Student: A cysteine, flanked by histidine and leucine, marks a loop in our target, a DUF1858 domain-containing protein from Bacillota.

The target sequence is: MAQQITKETMIGDLLRIDAGVAPVLMEIGMHCLGCPASQMETIEEAAAVHGINPDELVARINEVIAQDAAKEA

The starting minibinder is: SMVENARLYLELYKKVYEMLKDLSEHENEKLAEKLMKLLSDNAFDFAKWVKDNRDKISYLSEEEKREVERIIEKIKKIGKKSYDYYIELKNR

Co-folded model of the target and the binder:
């Protein structure tokens, strides 16, 4: 079952929803997922900091969450 | 709190480690190699941040500081385990 993630979702909240997103965030260059600065960023802010299109990042994240939800069912 | 956050990310790093092992065994060994290195880097970076900032947070009790230290050591073990596995995959 997929969750709706938007550009306004904070990284910390995102990782509480699905730890499986962590590899995507590491790959775009987030060096310390647990640091307050990272957790308090929205997906849009993280995308901007790392030079990624925020709509593409949201799409990739939602794809991962949907895949993980299917496995959990 | 810092203790709860550290515990949360210890569990996150453990879960991601297992996901990457599974990836290496069943789907994409090369991607798993890359991500194991990144996981190691992330774990060590977080452990260092917590260690550097533990004493700056004035509301931590002595027991909370000791618990944070125990969690830091566990996170560093995940980092090492991830690095060792990365080396194993790299050397194939």
């Amino acid at each position: 079952m997929a969750q709706q993630i938007t550009k306004e979702t904070m990284i910390g909240d995102l990782l509480r929803i699905d730890a499986g997103v962590a590899p995507v965030l590491m790959e775009i260059g987030m060096h310390c997922l647990g640091c307050p600065a990272s957790q308090m960023e929205t997906i849009e802010e993280a995308a901007a900091v790392h030079g990624i299109n925020p709509d593409e990042l949201v799409a990739r994240i939602n794809e991962v969450i949907a895949q993980d939800a299917a496995k959990e069912a | 709190s810092m203790v709860e956050n550290a515990r949360l990310y210890l569990e996150l790093y453990k879960k991601v480690y297992e996901m990457l092992k599974d990836l290496s065994e069943h789907e994409n060994e090369k991607l798993a190699e890359k991500l194991m290195k990144l996981l190691s880097d992330n774990a060590f970076d977080f452990a260092k941040w917590v260690k550097d900032n533990r004493d700056k947070i004035s509301y931590l009790s002595e027991e909370e500081k000791r618990e944070v230290e125990r969690i830091i050591e566990k996170i560093k073990k995940i980092g090492k385990k991830s690095y060792d596995y990365y080396i194993e995959l790299k050397n194939r």

Tutor: That loop and nearby helices face the binder's first two helices. All the structures and binding effects we discuss are computed, not measured.

Student: Which direction does binding move with Y9E?

Tutor: Sharply downward, in the prediction. Tyr9, on the binder's first helix, lies against target Leu15, Leu33, Gly34 and Gln39 and hydrogen-bonds to Leu33's backbone. Glutamate yields no reliable pose, perhaps because charge suits this largely nonpolar patch poorly.

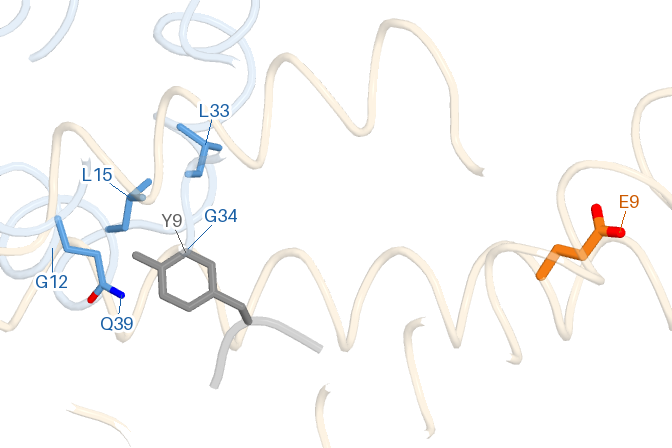
Y9E overlaid on the earlier pose, with the old side chain gray, the new one orange, and target residues including Leu15 and Leu33 blue. Dashes in these pictures mark polar contacts in a single prediction; the description keeps to bonds found in a majority of the models.

Student: Does L31R with L38F improve or worsen binding?

Tutor: Neither; the prediction looks neutral, so we keep the start. On the binder's second helix, Arg31 takes over Lys34's salt bridge to target Glu27 but approaches the like-charged target Arg60. Phe38 keeps leucine's contact with target Met26 and adds Glu27.

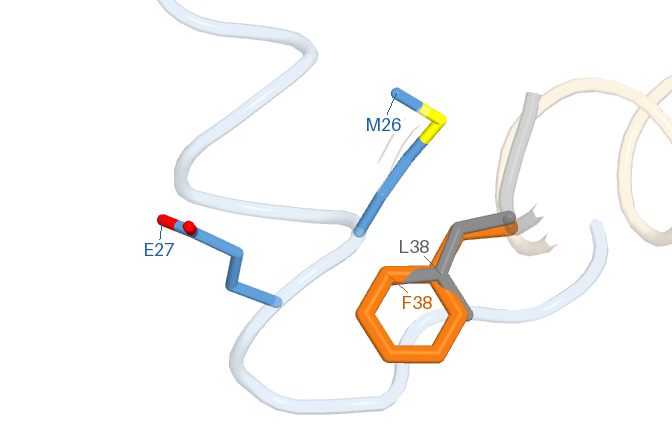
L38F beside target Met26 and Glu27.

Student: If we make Y9M and L31R, do we lose affinity?

Tutor: No, we gain predicted affinity, and this becomes the current lead. Binder Met9 gives up tyrosine's hydrogen bond but still rests on target Leu33 and Gly34, while Arg31 again takes over the salt bridge. Neither mutation is tested alone, so the credit stays unassigned.

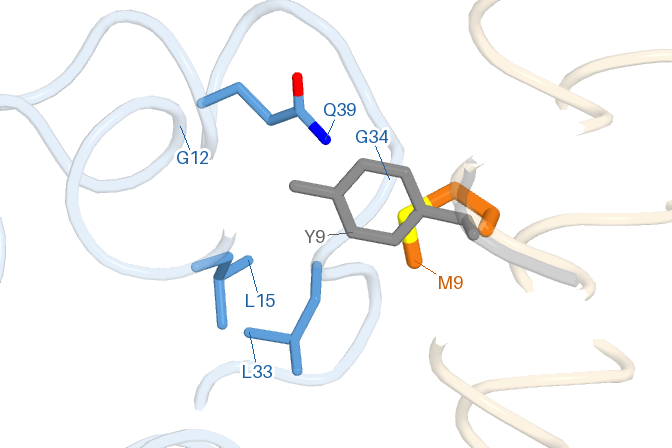
Y9M with target Leu15, Leu33, Gly34 and Gln39.

Student: Is M9N with W49M a downgrade from the current lead?

Tutor: Yes, a large predicted downgrade. Binder Asn9 keeps target Gly34 but loses Leu33. Trp49, on the second helix, covers target Cys35 and Pro36, whereas methionine only grazes the loop. Lost nonpolar packing is a likely cause.

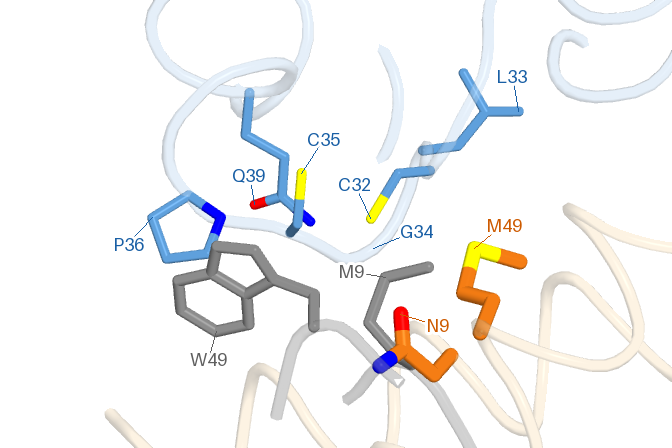
M9N and W49M around target Cys32 through Pro36.

Student: I'm worried D45G might wreck binding. Should I be?

Tutor: No, it seems to leave predicted binding alone, and the current lead stays. Binder Asp45 only brushes target His31 and Cys32, so glycine probably has little to lose.

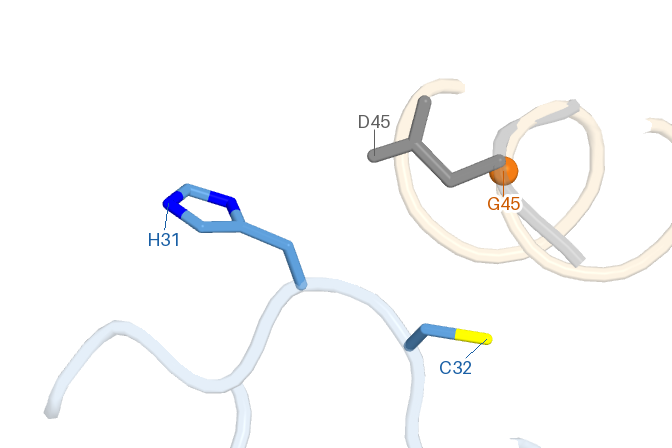
D45G near target His31 and Cys32.

Student: Which way does binding go with M9L and N42T?

Tutor: Far downward, computationally, with no dependable pose. Binder Asn42 normally hydrogen-bonds to the backbone of target Met30, His31 and Leu33, and Met9 touches the same loop. Either mutation could disturb that fit.

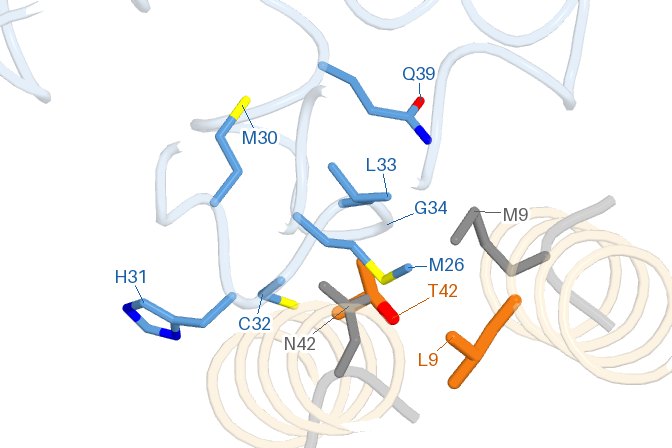
N42T and M9L overlaid on the earlier pose, beside target Met30 through Gly34.

Student: Does L38W help or hurt?

Tutor: It hurts predicted binding. Tryptophan meets target Met26 and Glu27 just as leucine does, so the contacts don't explain the drop.

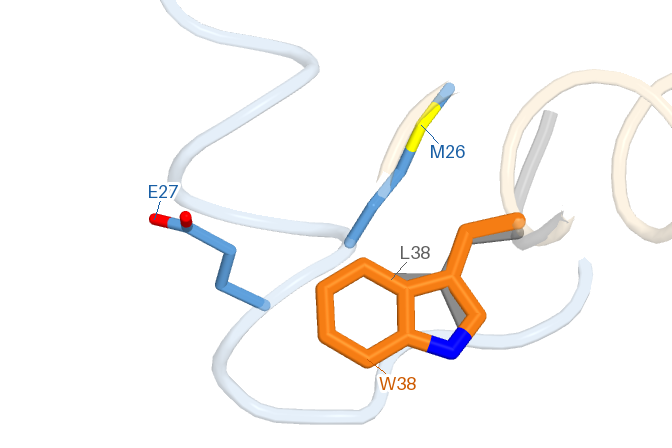
L38W against target Met26 and Glu27.

Student: Do we lose affinity with L8Y?

Tutor: No, modelled affinity rises, making this the current lead. Leu8, on the binder's first helix, hardly reaches target Arg16. Tyrosine lies against it and hydrogen-bonds to the backbone of target Leu15 and Arg16, so the extra reach apparently helps.

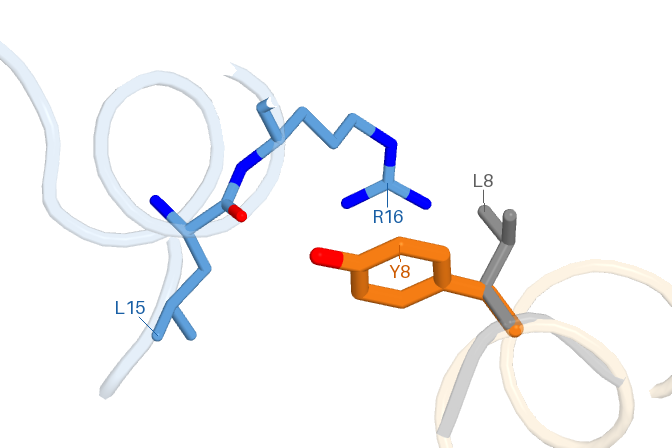
L8Y beside target Leu15 and Arg16.

Student: Should Y8F with D45Q count as a downgrade?

Tutor: No, a predicted upgrade, and both carry forward. Binder Phe8 trades tyrosine's hydrogen bonds for packing across target Leu15 and Arg16. Gln45 rests on target Cys32, replacing the hydrogen bond Asp45 makes to target His31 in the previous lead. Binder Asn5 also gains a hydrogen bond to target Arg16. The hydroxyl looks dispensable, though either mutation could drive the gain.

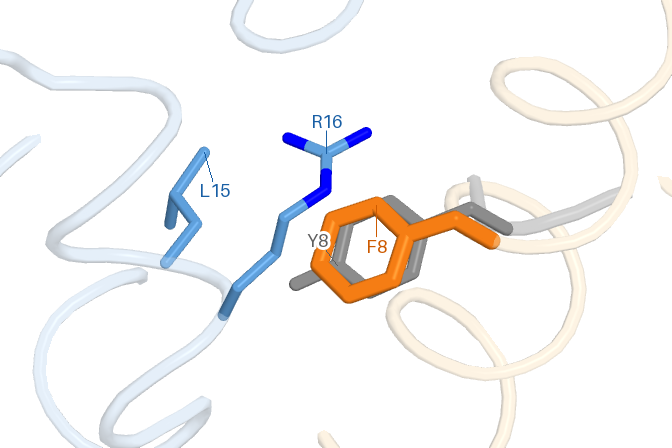
Y8F with target Leu15 and Arg16.

Student: Should I worry about F8R with W49S?

Tutor: Yes, binding is predicted to worsen. Binder Arg8 puts positive charge beside target Arg16, and Ser49 loses most of tryptophan's contact with target Cys35 and Pro36. Binder Asn5 also loses its hydrogen bonds to target Arg16 and Gln39. Repulsion and lost packing may both contribute.

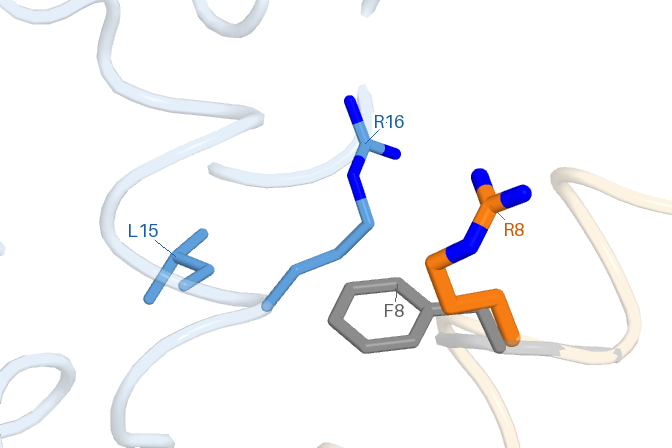
F8R near target Leu15 and Arg16.

Student: Where does N42T alone move binding?

Tutor: Downward, in the model. Threonine keeps the backbone hydrogen bonds to target His31 and Leu33 but loses the one to Met30, along with packing against Met26, Cys32 and Leu33. Asparagine's longer amide seems to fit this loop better.

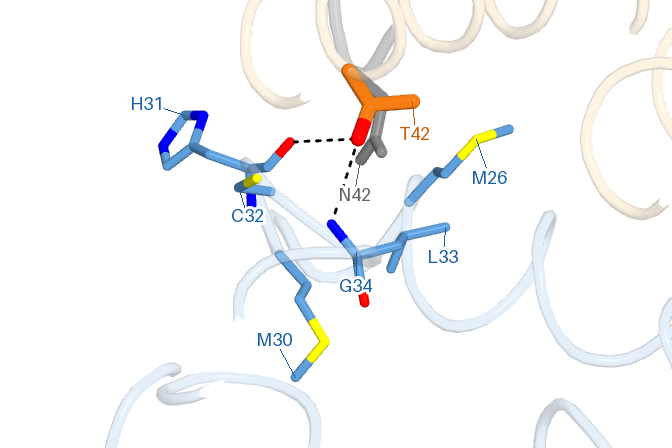
N42T with target Met26 and Met30 through Gly34.

Student: Does F8E with L38I improve or worsen binding?

Tutor: It greatly worsens predicted binding. Binder Glu8 forms a salt bridge with target Arg16, but the ring's packing disappears, as do Asn5's bonds to target Arg16 and Gln39. Binder Ile38 keeps target Met26 and loses Glu27. The charge pair apparently cannot cover these losses.

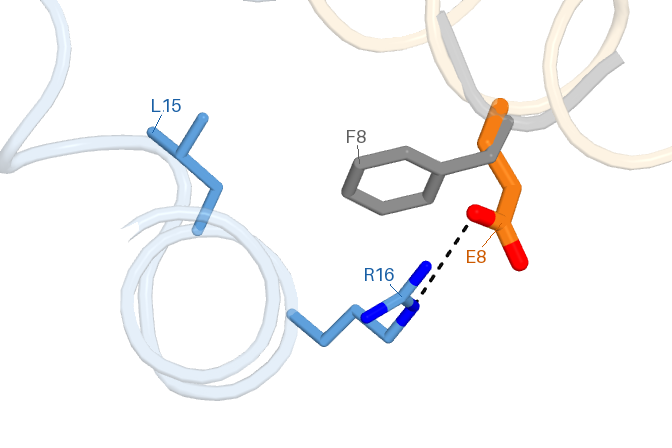
F8E beside target Leu15 and Arg16.

Student: If we make E27Q, does affinity fall?

Tutor: No, expected affinity is kept, and the current lead stands. The binder's own Glu27, on its first helix, just skims target Lys71, and glutamine makes no lasting contact.

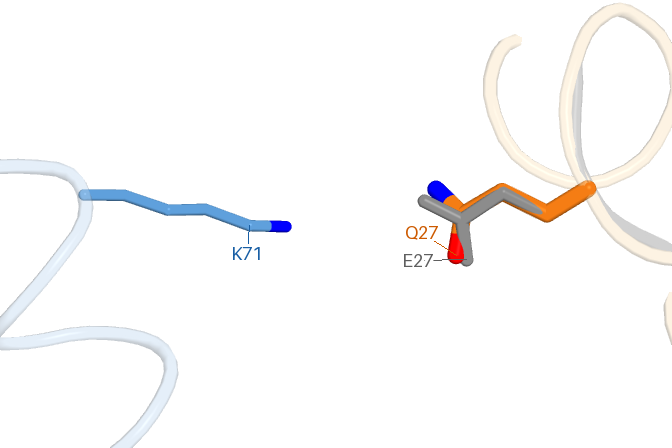
E27Q near target Lys71.

Student: Is the variant with M19Y and F46Y a downgrade?

Tutor: Yes, a predicted downgrade. Binder position 19 shifts from target Gly20 to Pro23, while Tyr46 touches target Cys32 and Gly34 as phenylalanine does. These contacts reveal no clear cause.

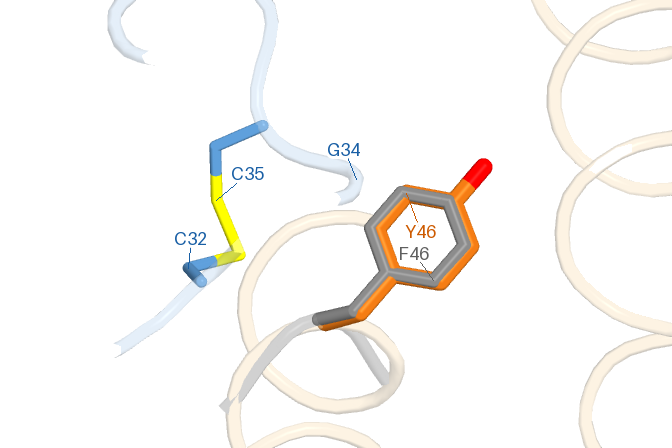
F46Y with target Cys32, Gly34 and Cys35.

Student: Is F46I cause for concern?

Tutor: Yes, binding is expected to weaken, although isoleucine keeps target Cys32 and Gly34 and adds Cys35. A flat ring may suit this loop better than a branched chain, but contacts alone don't show why.

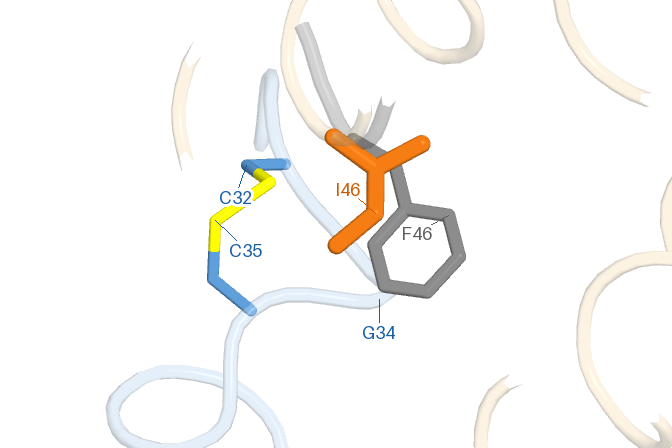
F46I against target Cys32, Gly34 and Cys35.

Student: Which direction do F8S and R31L take binding?

Tutor: Steeply downward, by prediction. Binder Ser8 has no stable target contact, and Asn5 again loses its bonds to target Arg16 and Gln39. Binder Leu31 surrenders the salt bridge with target Glu27, though Lys34 recovers it. That hints at the missing ring without isolating it.

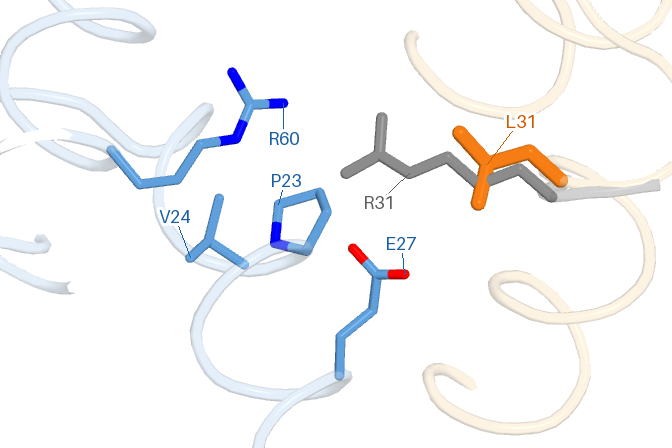
R31L among target Pro23, Val24, Glu27 and Arg60.

Student: Does V16L improve or worsen binding?

Tutor: Neither; it is predicted to be neutral and isn't kept. Binder Leu16 settles against target Ala22 and Pro23, which valine only grazes. However, binder Lys15 and Met19 lose target Ala19 and Gly20, respectively, possibly cancelling any benefit.

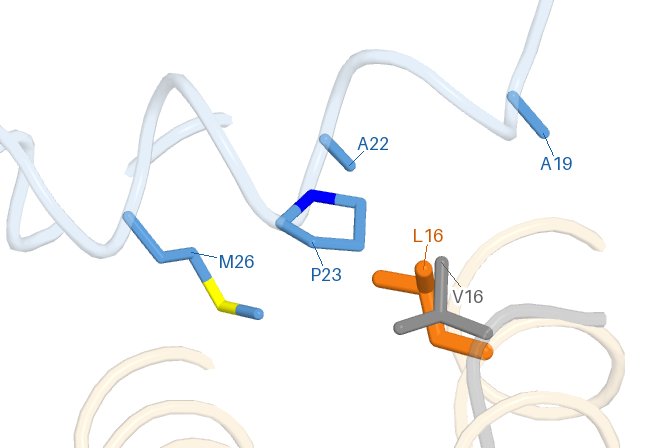
V16L near target Ala19, Ala22, Pro23 and Met26.

Student: Which variant ranks best overall?

Tutor: The one carrying L8F, Y9M, L31R and D45Q. Its predicted binding is far better than the start's, and its interface is modelled with confidence.

Its sequence is: SMVENARFMLELYKKVYEMLKDLSEHENEKRAEKLMKLLSDNAFQFAKWVKDNRDKISYLSEEEKREVERIIEKIKKIGKKSYDYYIELKNR

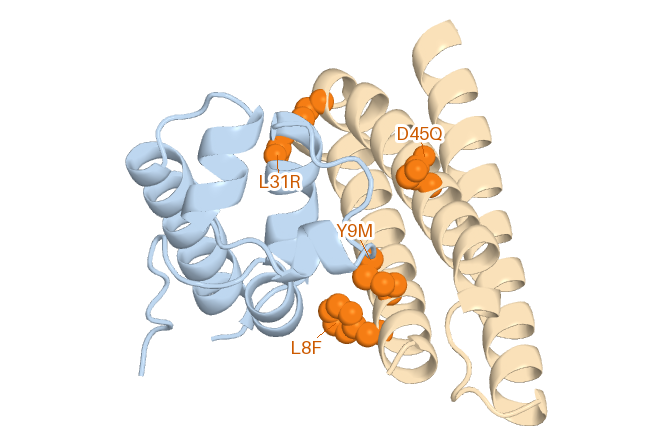
The final complex, with the target pale blue, the binder pale orange, and side chains that differ from the start as orange spheres.

Student: So what does this target want from a binder?

Tutor: The predictions favor Asn42 hydrogen-bonding to the target loop's backbone, with binder Met9, Phe46 and Trp49 supplying nonpolar packing along that loop. They favor an aromatic ring at binder position 8 against target Leu15 and Arg16, with Asn5 making hydrogen bonds nearby. Leucine at binder position 38 suits target Met26, and either Arg31 or Lys34 can pair with target Glu27. Binder positions 16, 27 and 45 look more tolerant.

On the binder, avoid glutamate at 9, tryptophan at 38, threonine at 42 and isoleucine at 46. Paired mutations also argue, less directly, against giving up the rings at 8 and 49.